Interviewer: The target is the haem-binding uptake Tiki superfamily ChaN domain-containing protein from a Burkholderiaceae bacterium.

Target sequence: MESDYQKSALTNDAKRSLETDLIDGHCGKLPARYLEPMFRVQRLTDISMAQVMMRHSPAILFAGNGHVRNDYGVPQVLRSLEPSKKRVSVGLIEEAQRDSTAFAELAKLYDFVWITPSIDRADPCATLHFGKSESSK

Starting nanobody: EVQLVESGGGLVQTGGSLRLSCTASGSISSIIFIGWYRQVPGTQYELVAGIDIFGFIIYEDSVKGRFTISRDNAKNTLYLQMNSLKPEDTGMYYCAGRPKGDFGESWGQGTQVTVSS

Modelled complex:
Amino acid sequence: MESDYQKSALTNDAKRSLETDLIDGHCGKLPARYLEPMFRVQRLTDISMAQVMMRHSPAILFAGNGHVRNDYGVPQVLRSLEPSKKRVSVGLIEEAQRDSTAFAELAKLYDFVWITPSIDRADPCATLHFGKSESSK
Amino acid sequence: EVQLVESGGGLVQTGGSLRLSCTASGSISSIIFIGWYRQVPGTQYELVAGIDIFGFIIYEDSVKGRFTISRDNAKNTLYLQMNSLKPEDTGMYYCAGRPKGDFGESWGQGTQVTVSS
């Protein structure tokens, strides 16, 4: 774990993107002191999942888009730890996002994009997500 | 699959001390990050103190110097020693952590801490 953490260090741009996404994922209200621990948890989560995939290759991972990005997700970890192995990342982008001005930038984060119907989600800002989402109840 | 059970809450006067315990059903040393969270009714959960798999510790600013988090891997137990308690520390305290190979967090049921003036 510790060696893999060092070997899979993010670029400055990827680090900035992850930090921004962590802040946005907490409704812009994430206290600054929590950013580093949550950044570490995100990286450790992706590393632990990459390690499972390496032990069980060939493998398919189903995970949220924030974990399968090429810049800071599980694919970035796999690229750092097993650069000679092939990997493919597919982003699931909802129909409503396809028409946004940000679509082209979002699509660049994956090798392929699959357009899906838009679905309703529990509002993550209704509770802090320290477990499974409970806001739909 | 990891189950977390808290204990040690109660009623205490200002300036008093309590020690919270959180026992894990599996190996606590395989949890990427485990910590104590508290909730004031009607508000969001607040991280009070946490420790990651490498032993890095974080404290919420208002508890630094008064609270101490520790982990006993042999007993699969996380502790929170709470000293110099204040009425503002009143709340439901939860133990929560993310096991390796999981994207979700496991949460305990909580233990009530009430600090009277």

All structures and binding outcomes here are computed predictions, not measurements.

With each chain numbered sequentially, what does I32F+F103S do to the nanobody?

Designer: The modelled interaction gets far weaker. In the starting design, I32 in CDR1 rests against target V41, L44 and T45, while F103 in CDR3 nestles among target T45, M49, L61, A63 and H67. The variant cannot be placed reliably. Added bulk at 32 or the missing ring at 103 could be responsible, and neither mutation is kept.

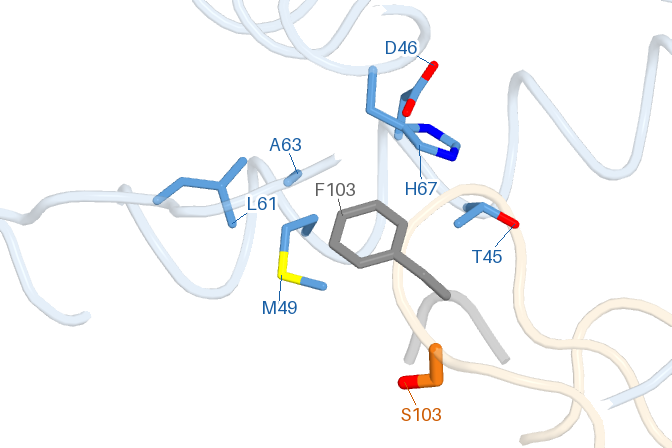
Binder F103S is overlaid on the earlier pose, with the old side chain gray, the new one orange and target residues, including M49, L61 and H67, blue. In every panel, a dashed line is a polar contact in that particular model; some don't hold up in repeat predictions, and the text doesn't count them.

Interviewer: What about F33L in CDR1?

Designer: It ranks far worse than the starting design. Binder F33 touches target V41, and with leucine there is no dependable binding pose. Both side chains are hydrophobic, so the ring's size or flat shape may be what matters.

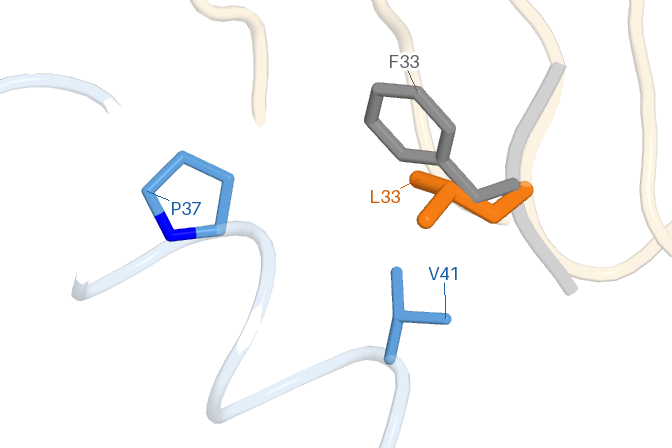
Binder F33L is laid onto the earlier pose beside target P37 and V41.

Interviewer: How does E105K in CDR3 fare?

Designer: Predicted affinity decreases sharply, and the nanobody's placement becomes uncertain. The mutation reverses a charge, but binder E105 has no consistent target partner in the starting design, so the contacts do not explain the loss.

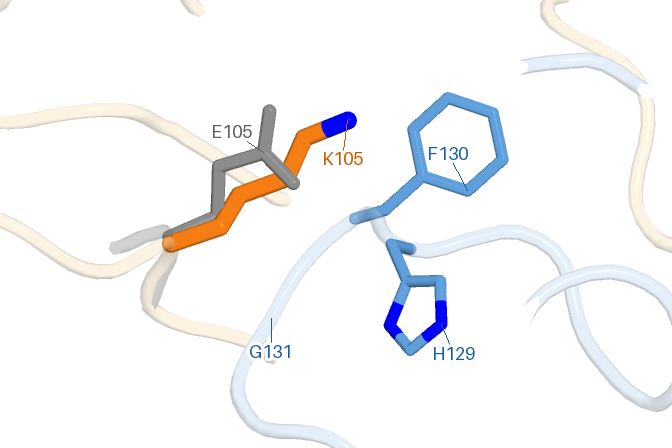
Binder E105K is superimposed on the earlier pose near target H129, F130 and G131.

Interviewer: And Y59F in CDR2?

Designer: It is predicted to be harmless, with no real gain. Either ring only grazes target R33, which suggests the hydroxyl does little at the interface. The starting design remains the current lead.

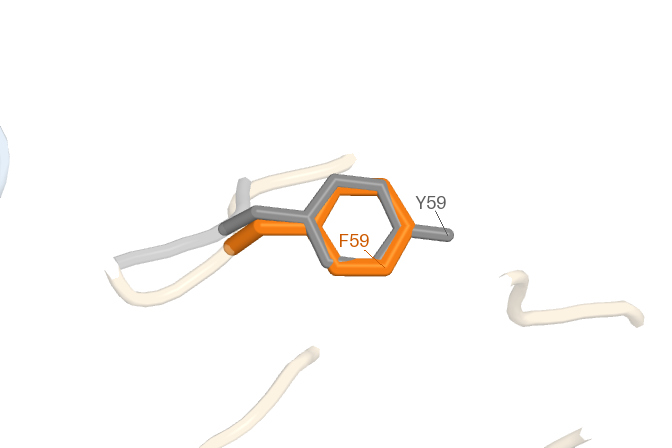
Binder Y59F is shown with no target residue near enough to draw.

Interviewer: What happens next door with I58F?

Designer: The modelled interaction gets stronger, and this variant becomes the current lead. Like isoleucine, the phenylalanine lies against target Y34 and P37, but its flat face may fit their rings better. Elsewhere, binder D52 now touches target L44, and framework residue E60 gains a hydrogen bond to target Y34.

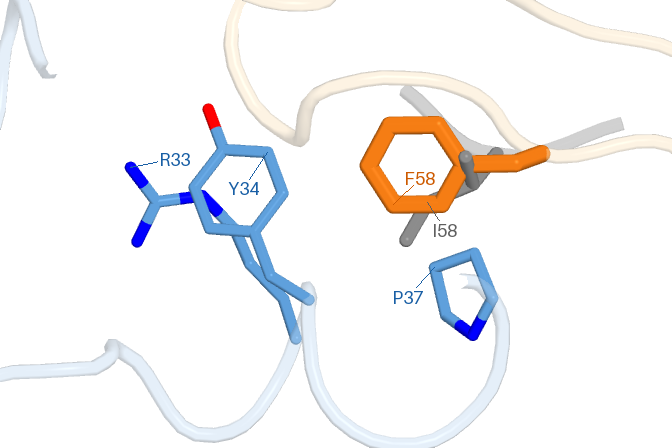
Binder I58F appears with target R33, Y34 and P37.

Interviewer: Staying in CDR2, what does F56L do?

Designer: It is expected to be a weaker binder, so F56 stays. That ring lies along target E36 and R40, whereas leucine reaches only R40. Binder D52 also loses its contact with target L44. A broad ring probably covers the carbon stems of those charged target side chains more fully.

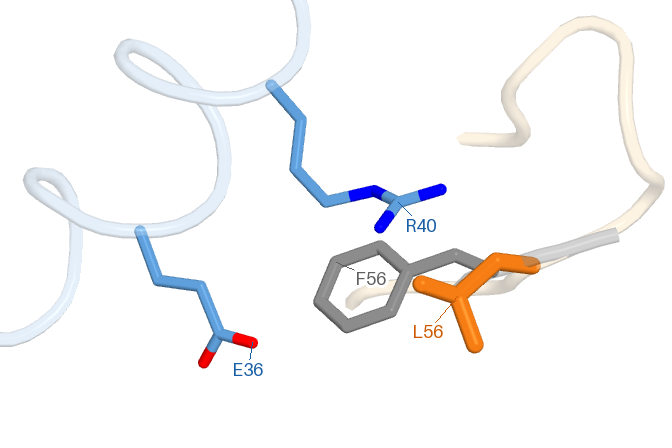
Binder F56L is drawn beside target E36 and R40.

Interviewer: What comes of D52G+F103Y?

Designer: The pair is predicted to be very harmful, leaving no trustworthy pose. Glycine removes the carboxylate that forms a salt bridge with target R40. Tyrosine brings a hydroxyl to the largely nonpolar patch around target M49, L61 and A63. Either could be costly, and this variant cannot separate them.

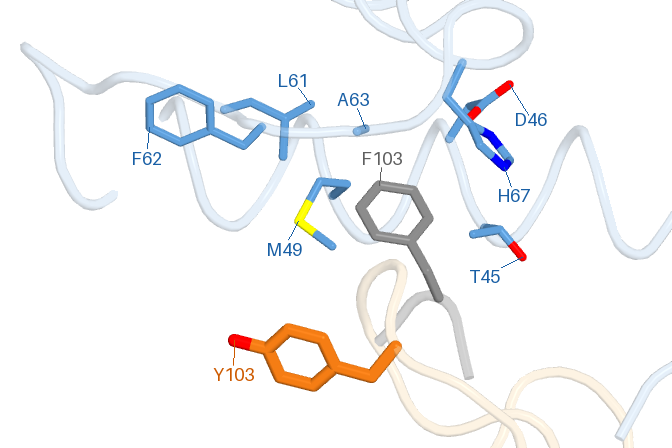
Binder F103Y is overlaid on the earlier pose among target residues including M49, L61, A63 and H67.

Interviewer: And I53V+G101K?

Designer: That ranks far worse than the current lead, with no reliable placement. Binder I53 in CDR2 leans on target L44, and the backbone of G101 in CDR3 hydrogen-bonds to target S48. Valine has less reach and lysine adds bulk and charge, but the loss cannot be assigned to either alone.

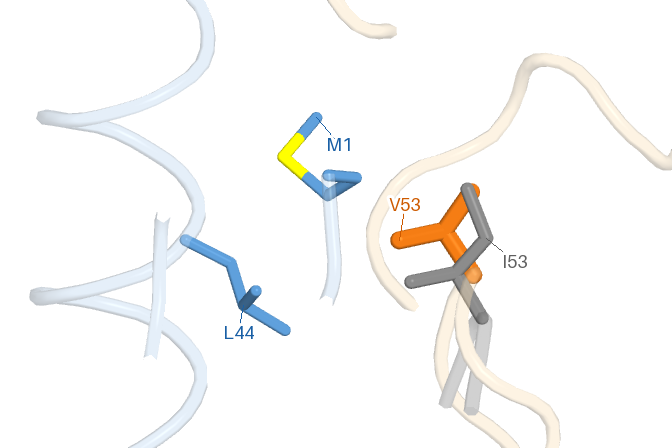
Binder I53V is shown next to target M1 and L44.

Interviewer: How does F54Y+R98G compare?

Designer: Predicted affinity decreases, so the pair is dropped. In CDR2, Y54 keeps the phenylalanine's contacts with target M1, E2, Y5 and L44 and adds a hydrogen bond to the M1 backbone. In CDR3, glycine gives up the arginine's hydrogen bond and packing with target T45.

The nanobody also shifts. Its framework Y45 and L47 meet target K132 and Y34, respectively, while its K100, G101 and F103 lose their respective contacts with target M1, S48 and T45. The CDR3 losses may outweigh the gains.

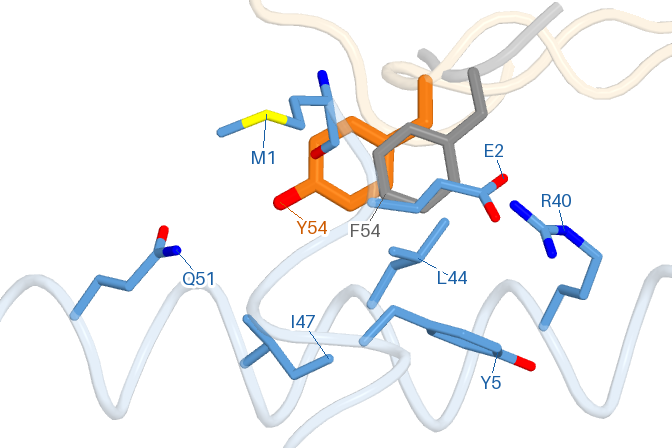
Binder F54Y is surrounded by target residues including M1, E2, Y5 and L44.

Interviewer: What does G101S do by itself?

Designer: The modelled interaction gets much weaker. Glycine's backbone bonds to target S48, while the serine variant has no credible pose. In the current lead, the loop may need glycine's small size or backbone freedom, though that could depend on how the nanobody sits.

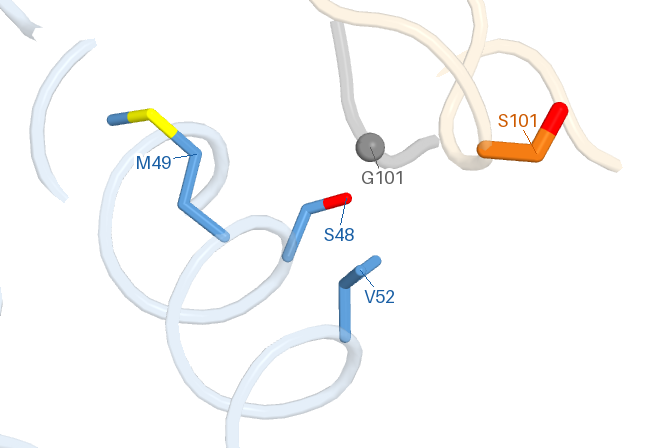
Binder G101S appears near target S48, M49 and V52.

Interviewer: What about F54L+R98Y?

Designer: Predicted affinity increases, and both mutations join I58F in the current lead. Binder L54 still touches target M1, E2, Y5 and L44, while Y98 trades the arginine's contact with target T45 for packing against V41. The pose moves, bringing binder L47 onto target Y34 and drawing binder F103 away from target L61, A63 and H67. Nonpolar surfaces may fit better this way, but neither mutation can take the credit alone.

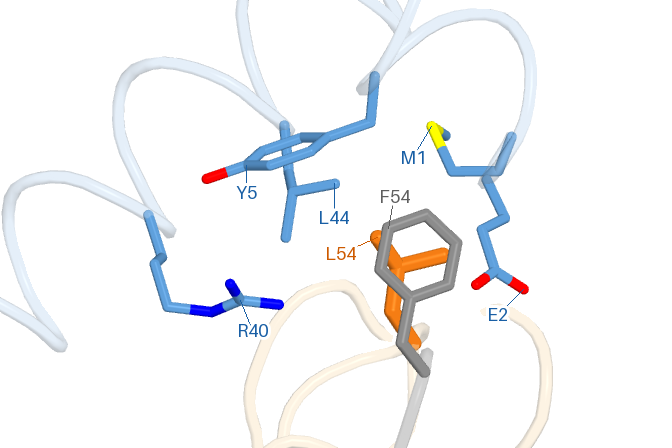
Binder F54L is drawn with target M1, E2, Y5, R40 and L44.

Interviewer: On that background, how does G101R fare?

Designer: It ranks about the same and is not adopted. The backbone hydrogen bond to target S48 disappears, and arginine finds no lasting partner. Since even serine was very harmful earlier, the shifted pose may have made this position more tolerant.

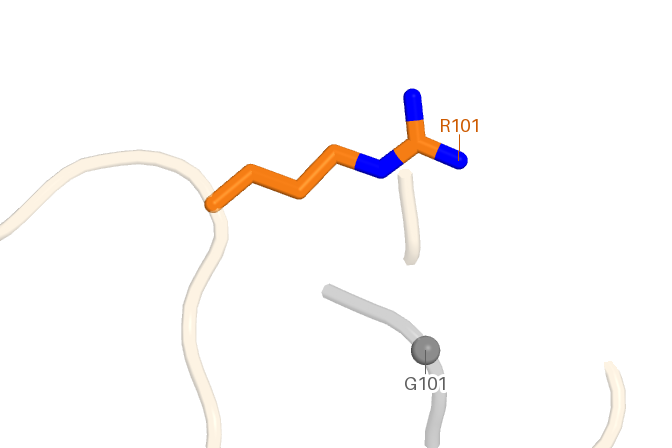
Binder G101R is shown with the old binder laid onto the new pose and no target residue close enough to draw.

Interviewer: And L54N?

Designer: This is expected to be a far weaker binder, and its placement is uncertain. Leucine sits among target M1, E2, Y5 and L44. Asparagine is similar in size but polar, which suggests the site depends on hydrophobic contact.

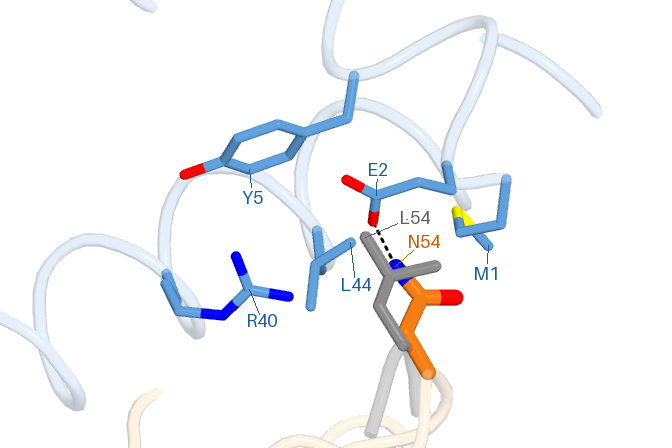
Binder L54N is pictured with target M1, E2, Y5, R40 and L44.

Interviewer: What does Y98V change?

Designer: Predicted affinity holds about level, so Y98 stays. Valine gives up the ring's contact with target V41 and only brushes T45. Meanwhile, binder I32 reaches target S48 and binder F103 returns to target L61 and A63, which may compensate.

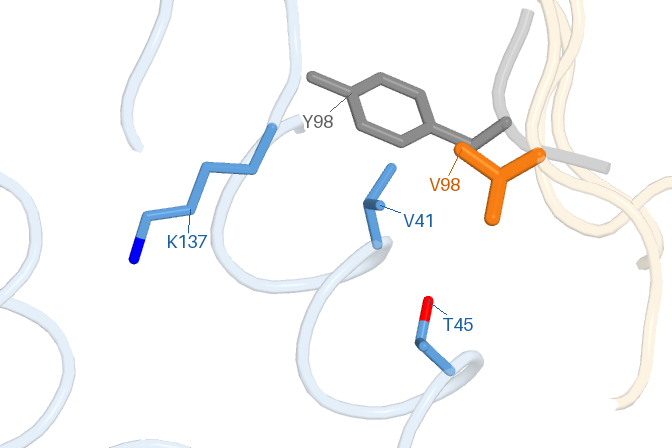
Binder Y98V appears with target V41, T45 and K137.

Interviewer: And Y98D at the same position?

Designer: That too is predicted to be harmless, and it is not kept. Aspartate makes no persistent target contact, and the hydrogen bonds from binder E60 to target Y34 and binder G101 to target S48 are lost. The tyrosine's packing on target V41 therefore seems dispensable.

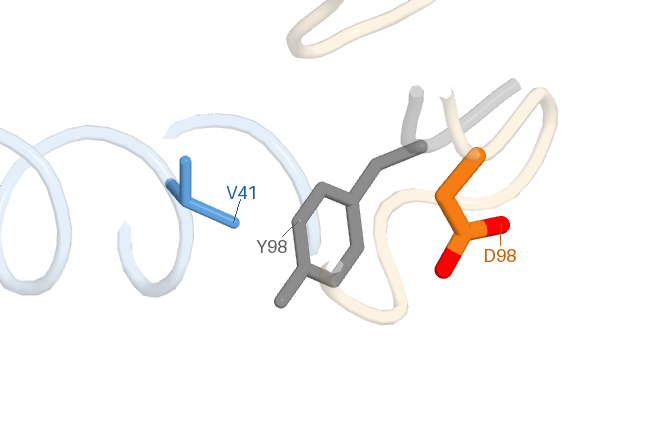
Binder Y98D is shown beside target V41.

Interviewer: Back in CDR2, what about F56Y?

Designer: It is predicted to be helpful and enters the current lead. Tyrosine keeps the contacts with target E36 and R40 and extends to P37. Binder Y45, I53 and D102 also gain contacts with target H129, M1 and A63, respectively, although binder G101 loses its bond to target S48. Together with F56L, this suggests that a long aromatic side chain suits this stretch of helix.

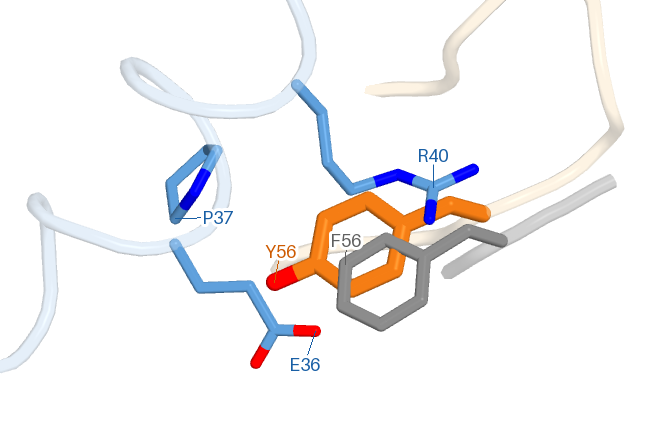
Binder F56Y is drawn against target E36, P37 and R40.

Interviewer: How does I32L in CDR1 do?

Designer: The modelled interaction is essentially unchanged, so I32 stays. Leucine retains target L44 and T45 but exchanges V41 for S48. Binder L47 gains target P37, binder F103 gains target T45, and binder G101 recovers its hydrogen bond. Against that, binder I53, K100 and D102 let go of target M1, S48 and A63, respectively. The changes appear to balance.

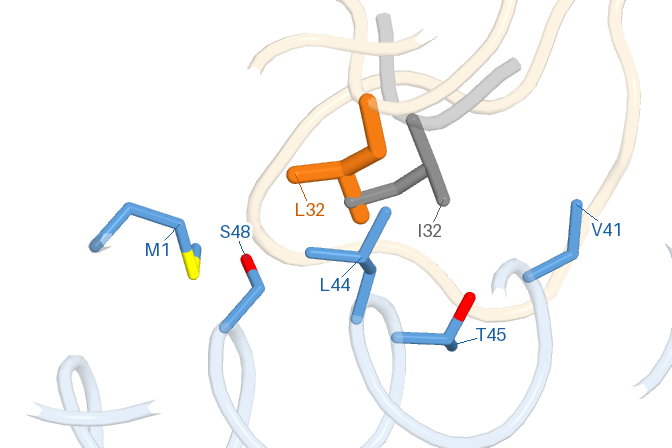
Binder I32L is shown with target M1, V41, L44, T45 and S48.

Interviewer: Which design comes out best overall?

Designer: The one carrying F54L+F56Y+I58F+R98Y. It ranks far better than the starting nanobody, and its interface is predicted with confidence.

Final sequence: EVQLVESGGGLVQTGGSLRLSCTASGSISSIIFIGWYRQVPGTQYELVAGIDILGYIFYEDSVKGRFTISRDNAKNTLYLQMNSLKPEDTGMYYCAGYPKGDFGESWGQGTQVTVSS

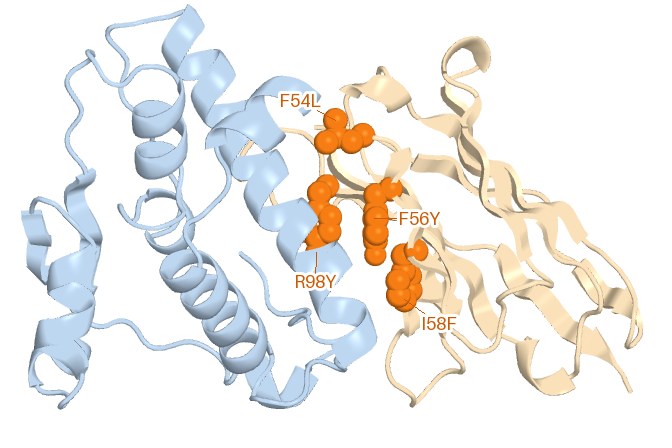
The whole final complex has the target in pale blue and the binder in pale orange, with side chains that differ from the start as orange spheres.

Interviewer: What does this target want from a binder?

Designer: The predictions favor hydrophobic and aromatic cover along the target's helical surface from Y34 to T45, much of it supplied by CDR2. On the binder, that means phenylalanine at 58 against target Y34 and P37, tyrosine at 56 across target E36, P37 and R40, and a hydrophobic residue such as leucine at 54 near target Y5 and L44. Binder I32, F33 and I53 extend that cover over target V41 and L44.

Acidic binder residues complement the target's arginines, with D52 paired to R40 and E60 to R33, although neither is changed alone. In the final model, binder D102 hydrogen-bonds to target H67 and the G64 backbone, while binder E105 and several framework residues meet the target's H129, F130 and K132 loop. Binder F103 is no longer among the main contacts, and position 98 accepts tyrosine, valine or aspartate about equally.

The predictions disfavor leucine in place of the binder's rings at 33 and 56, asparagine at 54 and lysine at 105. Glycine is the cautious choice at 101, where tolerance seems to depend on the surrounding design.